# Mutating a minibinder against a bacterial acylphosphatase

The target was a bacterial acylphosphatase with the sequence: MALAITGRVQGVGYRWWFEGQARRYGLDGWVRNRRDGSVEALISGPRAAVQTVIRRAQDGPPAARVEAVRSSPAEAPEAPGFRRKPTV

The starting design was a helical minibinder of 83 residues: ESILTRQRKETLEKIKALAKEGKIEELIVAAEEFIELVKASGNLRVFKHLAGMHAYFVASYKEGELTDEDVQDLIDTMKNYVN

The predicted pose of the binder on its target:
Amino acid sequence: MALAITGRVQGVGYRWWFEGQARRYGLDGWVRNRRDGSVEALISGPRAAVQTVIRRAQDGPPAARVEAVRSSPAEAPEAPGFRRKPTV
Amino acid sequence: ESILTRQRKETLEKIKALAKEGKIEELIVAAEEFIELVKASGNLRVFKHLAGMHAYFVASYKEGELTDEDVQDLIDTMKNYVN
């Protein structure tokens, strides 16, 4: 699943928080900032775990104000594990 | 302003200077000091968030995967909790 996360989600530790959620639920993929101010993520794993992390993505860390989380089908990540990627 | 707030401001300035000098191991220690000051102020929700972030920061450093963006993101995040 690919996620597009909008709101006050950069400069508040959102990527690191999201990494923690994905690792807690054993998901593969990545997270990155985008230059338009959004956070983009790819998550892959058991359906229930993916849906849990999508739901939690609306909460975010302290100081975050998530306005929307959009999800869409996407190809699986190239490698196992979860990582942070450079801003695009 | 409170003593804890002043100490957080001072520690954040130290962290910024260490980042400019590329002294990442010292920066990691200074970040622990900032996080302990957040805990001491009673902000446990923020403390837990920053402690988790710090753990991933340290792991990334040890693995040779820490980037300049990661360092700046830590600084930007801590700015939200200095006051």

The site on the target comprised a loop (G11, V12, G13), the following helix (R15 to R23), a second loop (P61, P62, A63) and the C-terminal stretch from R84 to T87. The binder met it with helices 3 and 4. Every structure and every effect on binding described here was computed, and none was measured. In each round, a mutation was made in the working design, the best so far, and judged against it.

1. The first mutation was S60W, in helix 3, where the serine had formed a hydrogen bond to the target's R84. With S60W, the binder was expected to bind less tightly, and serine was kept. The tryptophan lay against the target's W16, E19 and R84. Nearby, the salt bridge to the target's R15 passed from binder D70 to E69, suggesting that the large ring disturbed the surrounding polar network.

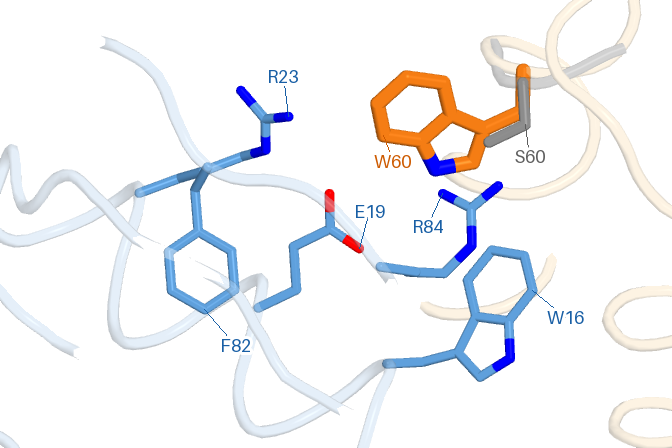
S60W with target residues W16, E19, R23, F82 and R84, showing the old side chain in gray, the new one in orange and the target's residues in blue. The close-ups each come from a single predicted structure, whose polar contacts are dashed; the discussion ignores those that don't recur across predictions.

2. D76E lengthened an acidic side chain in helix 4 that only grazed the target's G11. For D76E, predicted binding was about steady, and the working design stayed as it was. Glutamate made the same marginal contact, so the extra methylene group probably found little to engage.

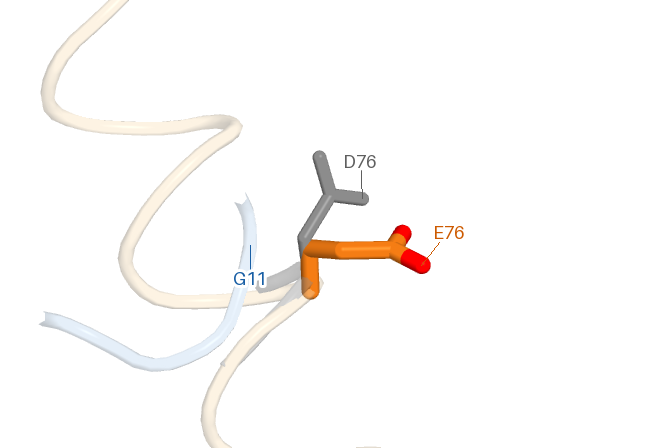
D76E beside the target's G11.

3. Y56L replaced a helix 3 tyrosine that rested on the target's W16, E19, G20 and R23. The Y56L variant was predicted to perform better than the working design, and the mutation was carried forward. Leucine still met the target's W16 and E19 but no longer reached G20 or R23. A compact aliphatic group may have fitted beside the tryptophan more comfortably than a long phenol, even though it covered less of the helix.

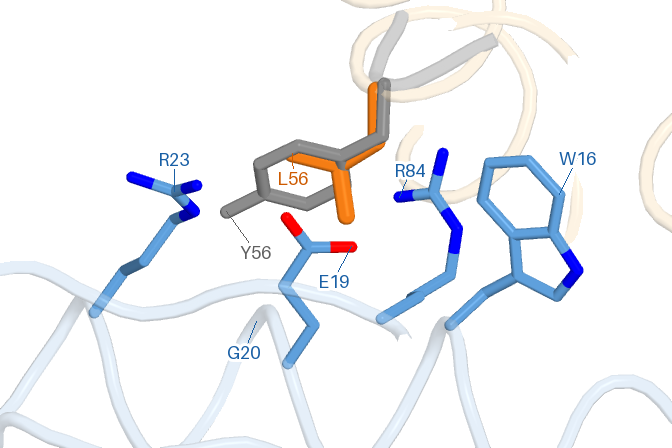
Y56L with the target's W16, E19, G20, R23 and R84.

4. T77Y altered a helix 4 threonine that sat against the target's V12 and G13 and hydrogen-bonded to the G13 backbone. The binder with T77Y was expected to bind far less avidly than the working design and was discarded. Tyrosine touched the same residues without the hydrogen bond. Binder H49 also lost its bond to the target's V12 backbone, and binder M53 its contact with the target's G13. Glycine lets a partner approach closely, and the bulky ring probably prevented that approach.

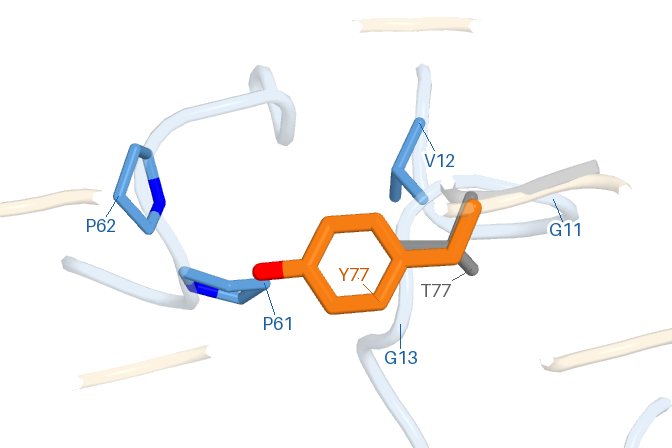
T77Y with the target's G11, V12, G13, P61 and P62.

5. L56H exchanged the new leucine, which lay against the target's W16 and E19, for histidine. When introduced into this binder, L56H greatly impaired predicted binding, so leucine remained. Histidine retained contact only with the target's W16. Its flat, polar ring is costlier to shield from water and was probably a poor substitute for a hydrophobic group here.

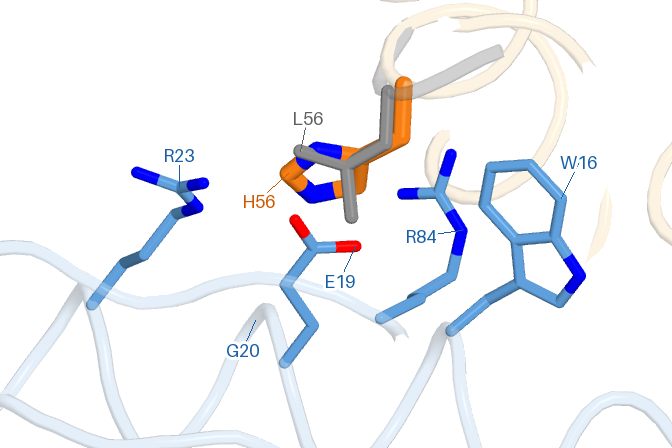
L56H with the target's W16, E19, G20, R23 and R84.

6. V46A shortened a helix 3 valine that leaned on the target's P62. With V46A, the binder was expected to bind much more tightly, and the mutation joined Y56L in the working design. Alanine scarcely reached the proline. One turn along the helix, however, binder H49 moved its hydrogen bond from the target's V12 backbone to that of G13 and gained contact with the target's W17. The benefit was probably indirect, with less bulk at position 46 allowing the histidine to settle more snugly.

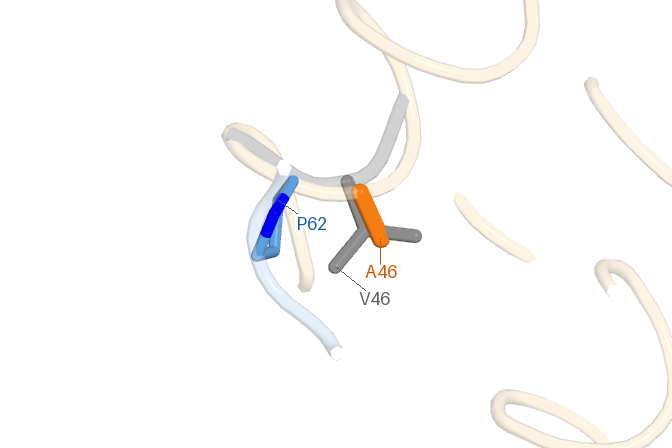
V46A beside the target's P62.

7. E69S changed a helix 4 glutamate that formed hydrogen bonds with the target's T87, including its backbone. For E69S, computed binding was lower, and glutamate was retained. Serine lost those bonds and only brushed the target's R15. Among other shifts, binder D70 lost its salt bridge to that arginine. Serine was apparently too short to reach the target's C terminus.

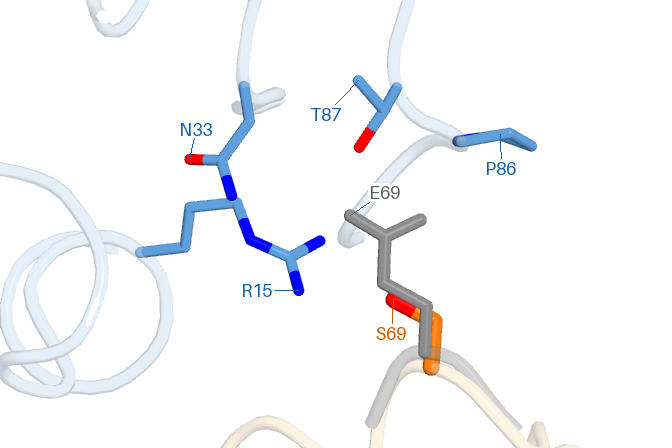
E69S with the target's R15, N33, P86 and T87.

8. N80F replaced an asparagine near the end of helix 4 that hydrogen-bonded to the target's G11 backbone and touched its A63. In the prediction, the N80F variant performed far worse than the working design, and it was set aside. Phenylalanine lay against the target's R8 and A63 and could not form the hydrogen bond. The large, rigid ring may have fitted poorly between the loops, although this round alone could not separate size from lost polarity.

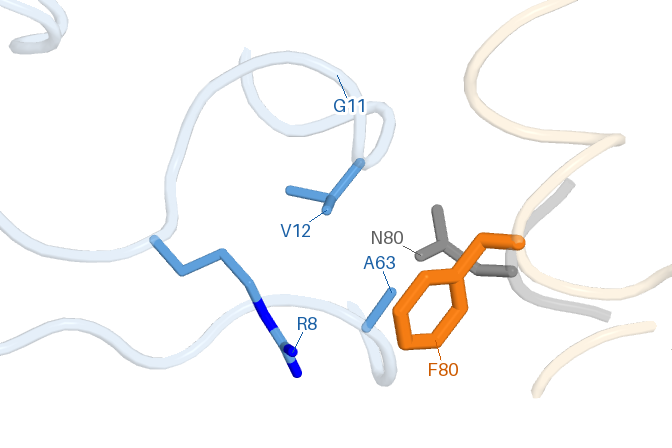
N80F with the target's R8, G11, V12 and A63.

9. D70F altered a helix 4 aspartate that formed salt bridges with the target's R15 and R84 and touched its W16. The binder with D70F was expected to bind less avidly than the working design, so aspartate stayed. Phenylalanine contacted the same residues but had no charge to offer the arginines. Its packing seemingly did not make up for the lost salt bridges.

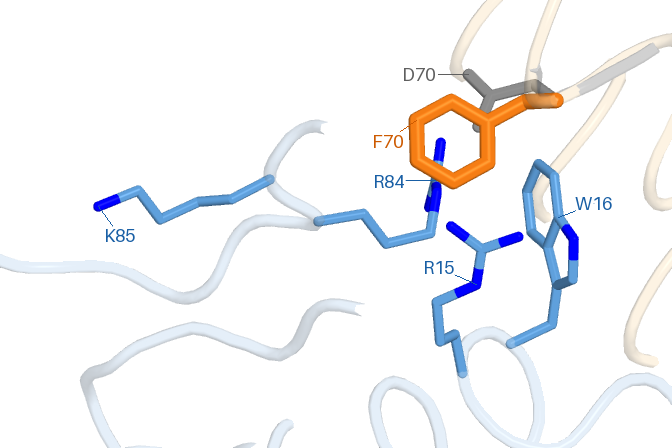
D70F with the target's R15, W16, R84 and K85.

10. D76N removed the charge from binder D76, which by now rested against the target's G11. Introduced into this binder, D76N had essentially no effect on predicted binding and was not adopted. Asparagine only skimmed the glycine, suggesting that neither the charge nor this contact mattered much.

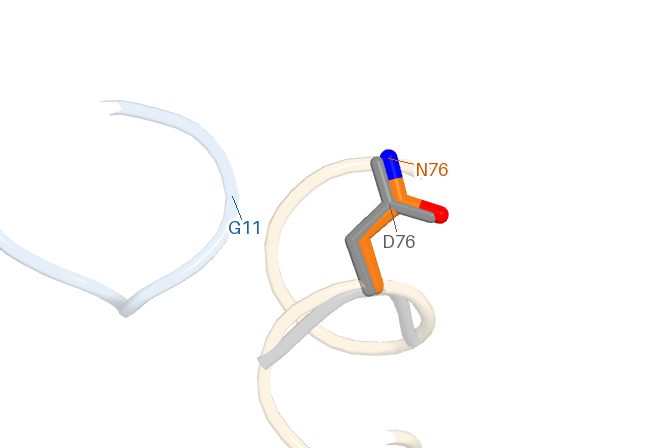
D76N beside the target's G11.

11. N80L returned to the asparagine that bonded to the target's G11 backbone and touched its A63. With N80L, the binder was expected to bind about as tightly, and the working design was unchanged. Leucine lay against the target's V12 instead, and the accompanying shifts included a new hydrogen bond from binder Y81 to the target's P62 backbone. The asparagine's bond thus appeared replaceable, which pointed to size or shape as the trouble with phenylalanine.

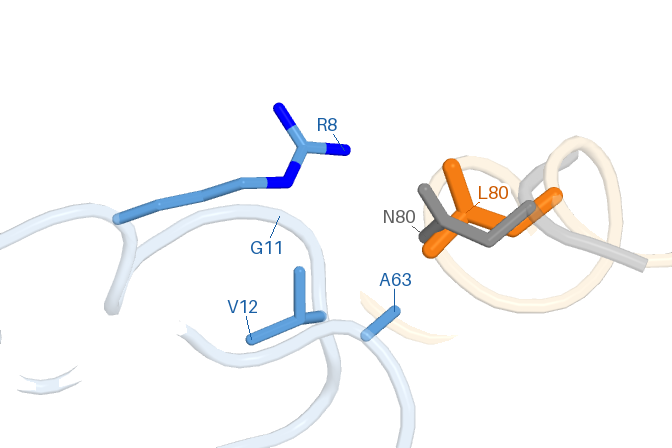
N80L with the target's R8, G11, V12 and A63.

12. D76S put a small hydroxyl side chain in place of the aspartate touching the target's G11. For D76S, modelled binding was roughly steady, and the mutation was not carried forward. Serine preserved the contact. Together with the glutamate and asparagine results, this suggested a position largely indifferent to length and charge.

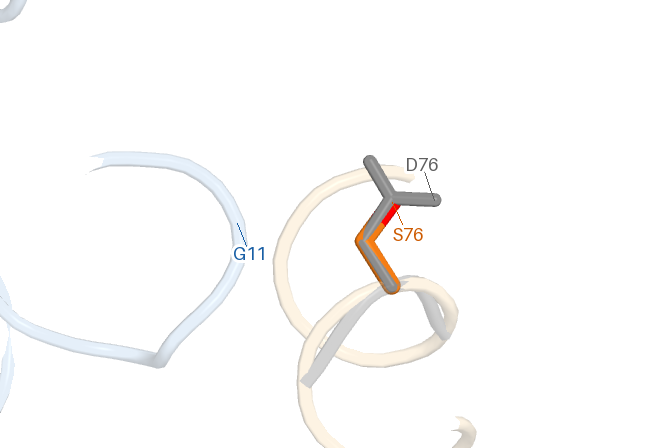
D76S beside the target's G11.

13. Y81I replaced a helix 4 tyrosine that, in the working design, hydrogen-bonded to the target's A63 backbone. The Y81I variant was predicted to perform far worse than the working design, and tyrosine was kept. Isoleucine hardly reached that alanine, and binder N80 lost contact with it too. Binder H49 left the target's W17 and returned its hydrogen bond to the target's V12. The tyrosine's reach and hydroxyl group probably helped seat this end of the helix.

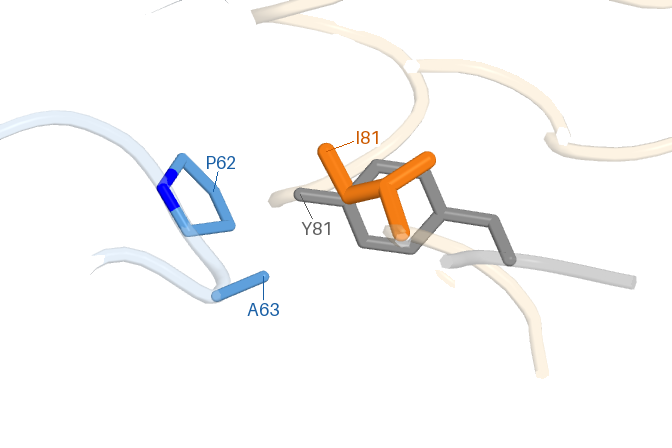
Y81I with the target's P62 and A63.

14. D73T changed a helix 4 aspartate that formed a salt bridge with the target's R15 and a hydrogen bond with its W16. In this binder, D73T severely impaired predicted binding and was rejected. Threonine managed only a hydrogen bond to the arginine. Binder D70 also lost its salt bridge to that residue, and binder E69 its bond to the target's T87 backbone. The carboxylate probably held the arginine in place for the wider network.

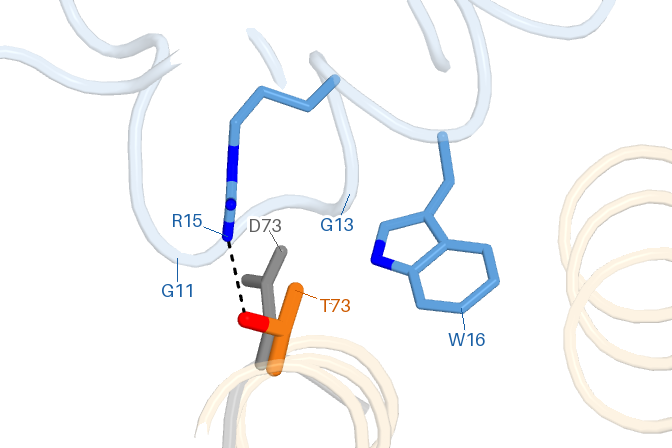
D73T with the target's G11, G13, R15 and W16.

15. H49L replaced the helix 3 histidine that nestled among the target's G13, W17, P61 and P62 and hydrogen-bonded to the G13 backbone. With H49L, the binder was expected to bind less tightly, so histidine remained. Leucine still met the tryptophan and prolines but lost the glycine, while binder Y81 lost its bond to the target's A63. This pocket seemed to favor a side chain that could both fill it and bond to the loop backbone.

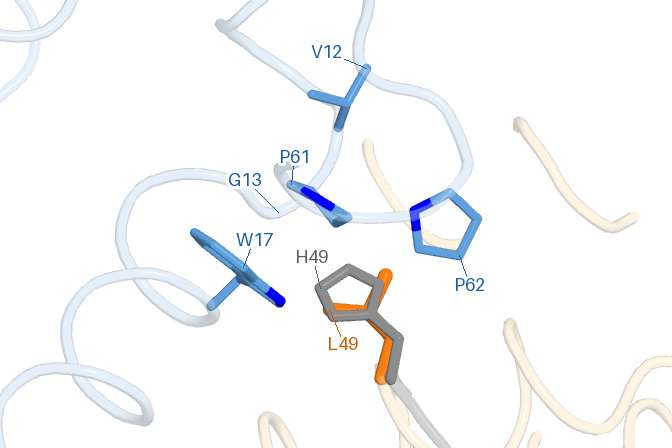
H49L with the target's V12, G13, W17, P61 and P62.

16. D70Q substituted a neutral amide for the aspartate that paired with the target's R15 and R84 and touched its W16. For D70Q, predicted binding was much lower, and aspartate was again retained. Glutamine kept only the tryptophan contact, and binder E69 lost its bond to the target's T87 backbone. Loss of charge was the likely cause. Phenylalanine may have cost less because it still lay against the arginines.

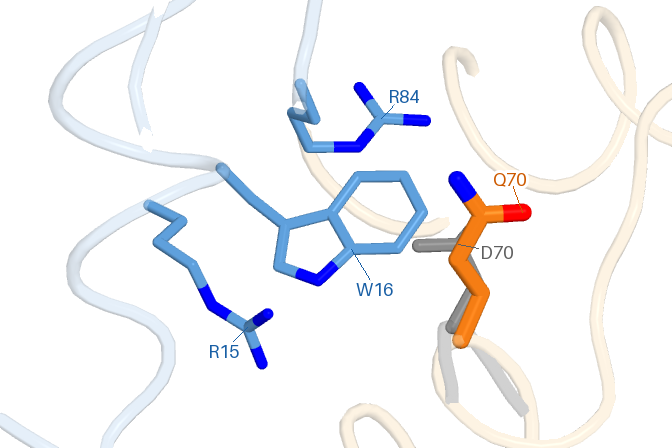
D70Q with the target's R15, W16 and R84.

The best design was the one from round 6, which carried Y56L and V46A. It was predicted to bind far better than the starting design, and its interface was modelled with confidence. Its sequence was: ESILTRQRKETLEKIKALAKEGKIEELIVAAEEFIELVKASGNLRAFKHLAGMHALFVASYKEGELTDEDVQDLIDTMKNYVN

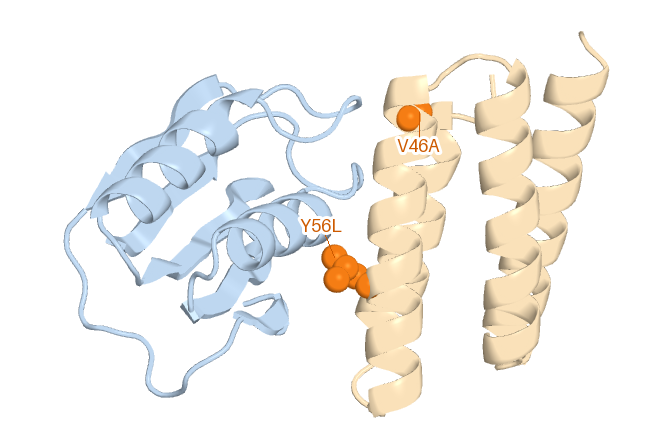
The final complex, with the target in pale blue, the binder in pale orange and the side chains introduced by V46A and Y56L as orange spheres.

Taken together, the predictions favored an acidic face on helix 4. Binder D70 and D73 paired with the target's R15, D70 also with its R84, and E69 reached its T87. Every neutral replacement tried at these positions lowered predicted binding. Against the target's loops, the preferred side chains were those that could hydrogen-bond to the backbone: histidine at binder position 49, a small threonine at 77 and a long tyrosine at 81.

On helix 3, the predictions favored nonpolar side chains of modest size, with alanine at 46 beside the target's P62 and leucine at 56 against its W16. Binder M53 and F57 also covered that tryptophan but were never varied. Binder position 76 tolerated each polar residue tried, and position 80 accepted asparagine or leucine. The predictions argued against histidine at 56 and against large aromatic rings at 60, 77 and 80, where a close fit appeared to matter more than added surface.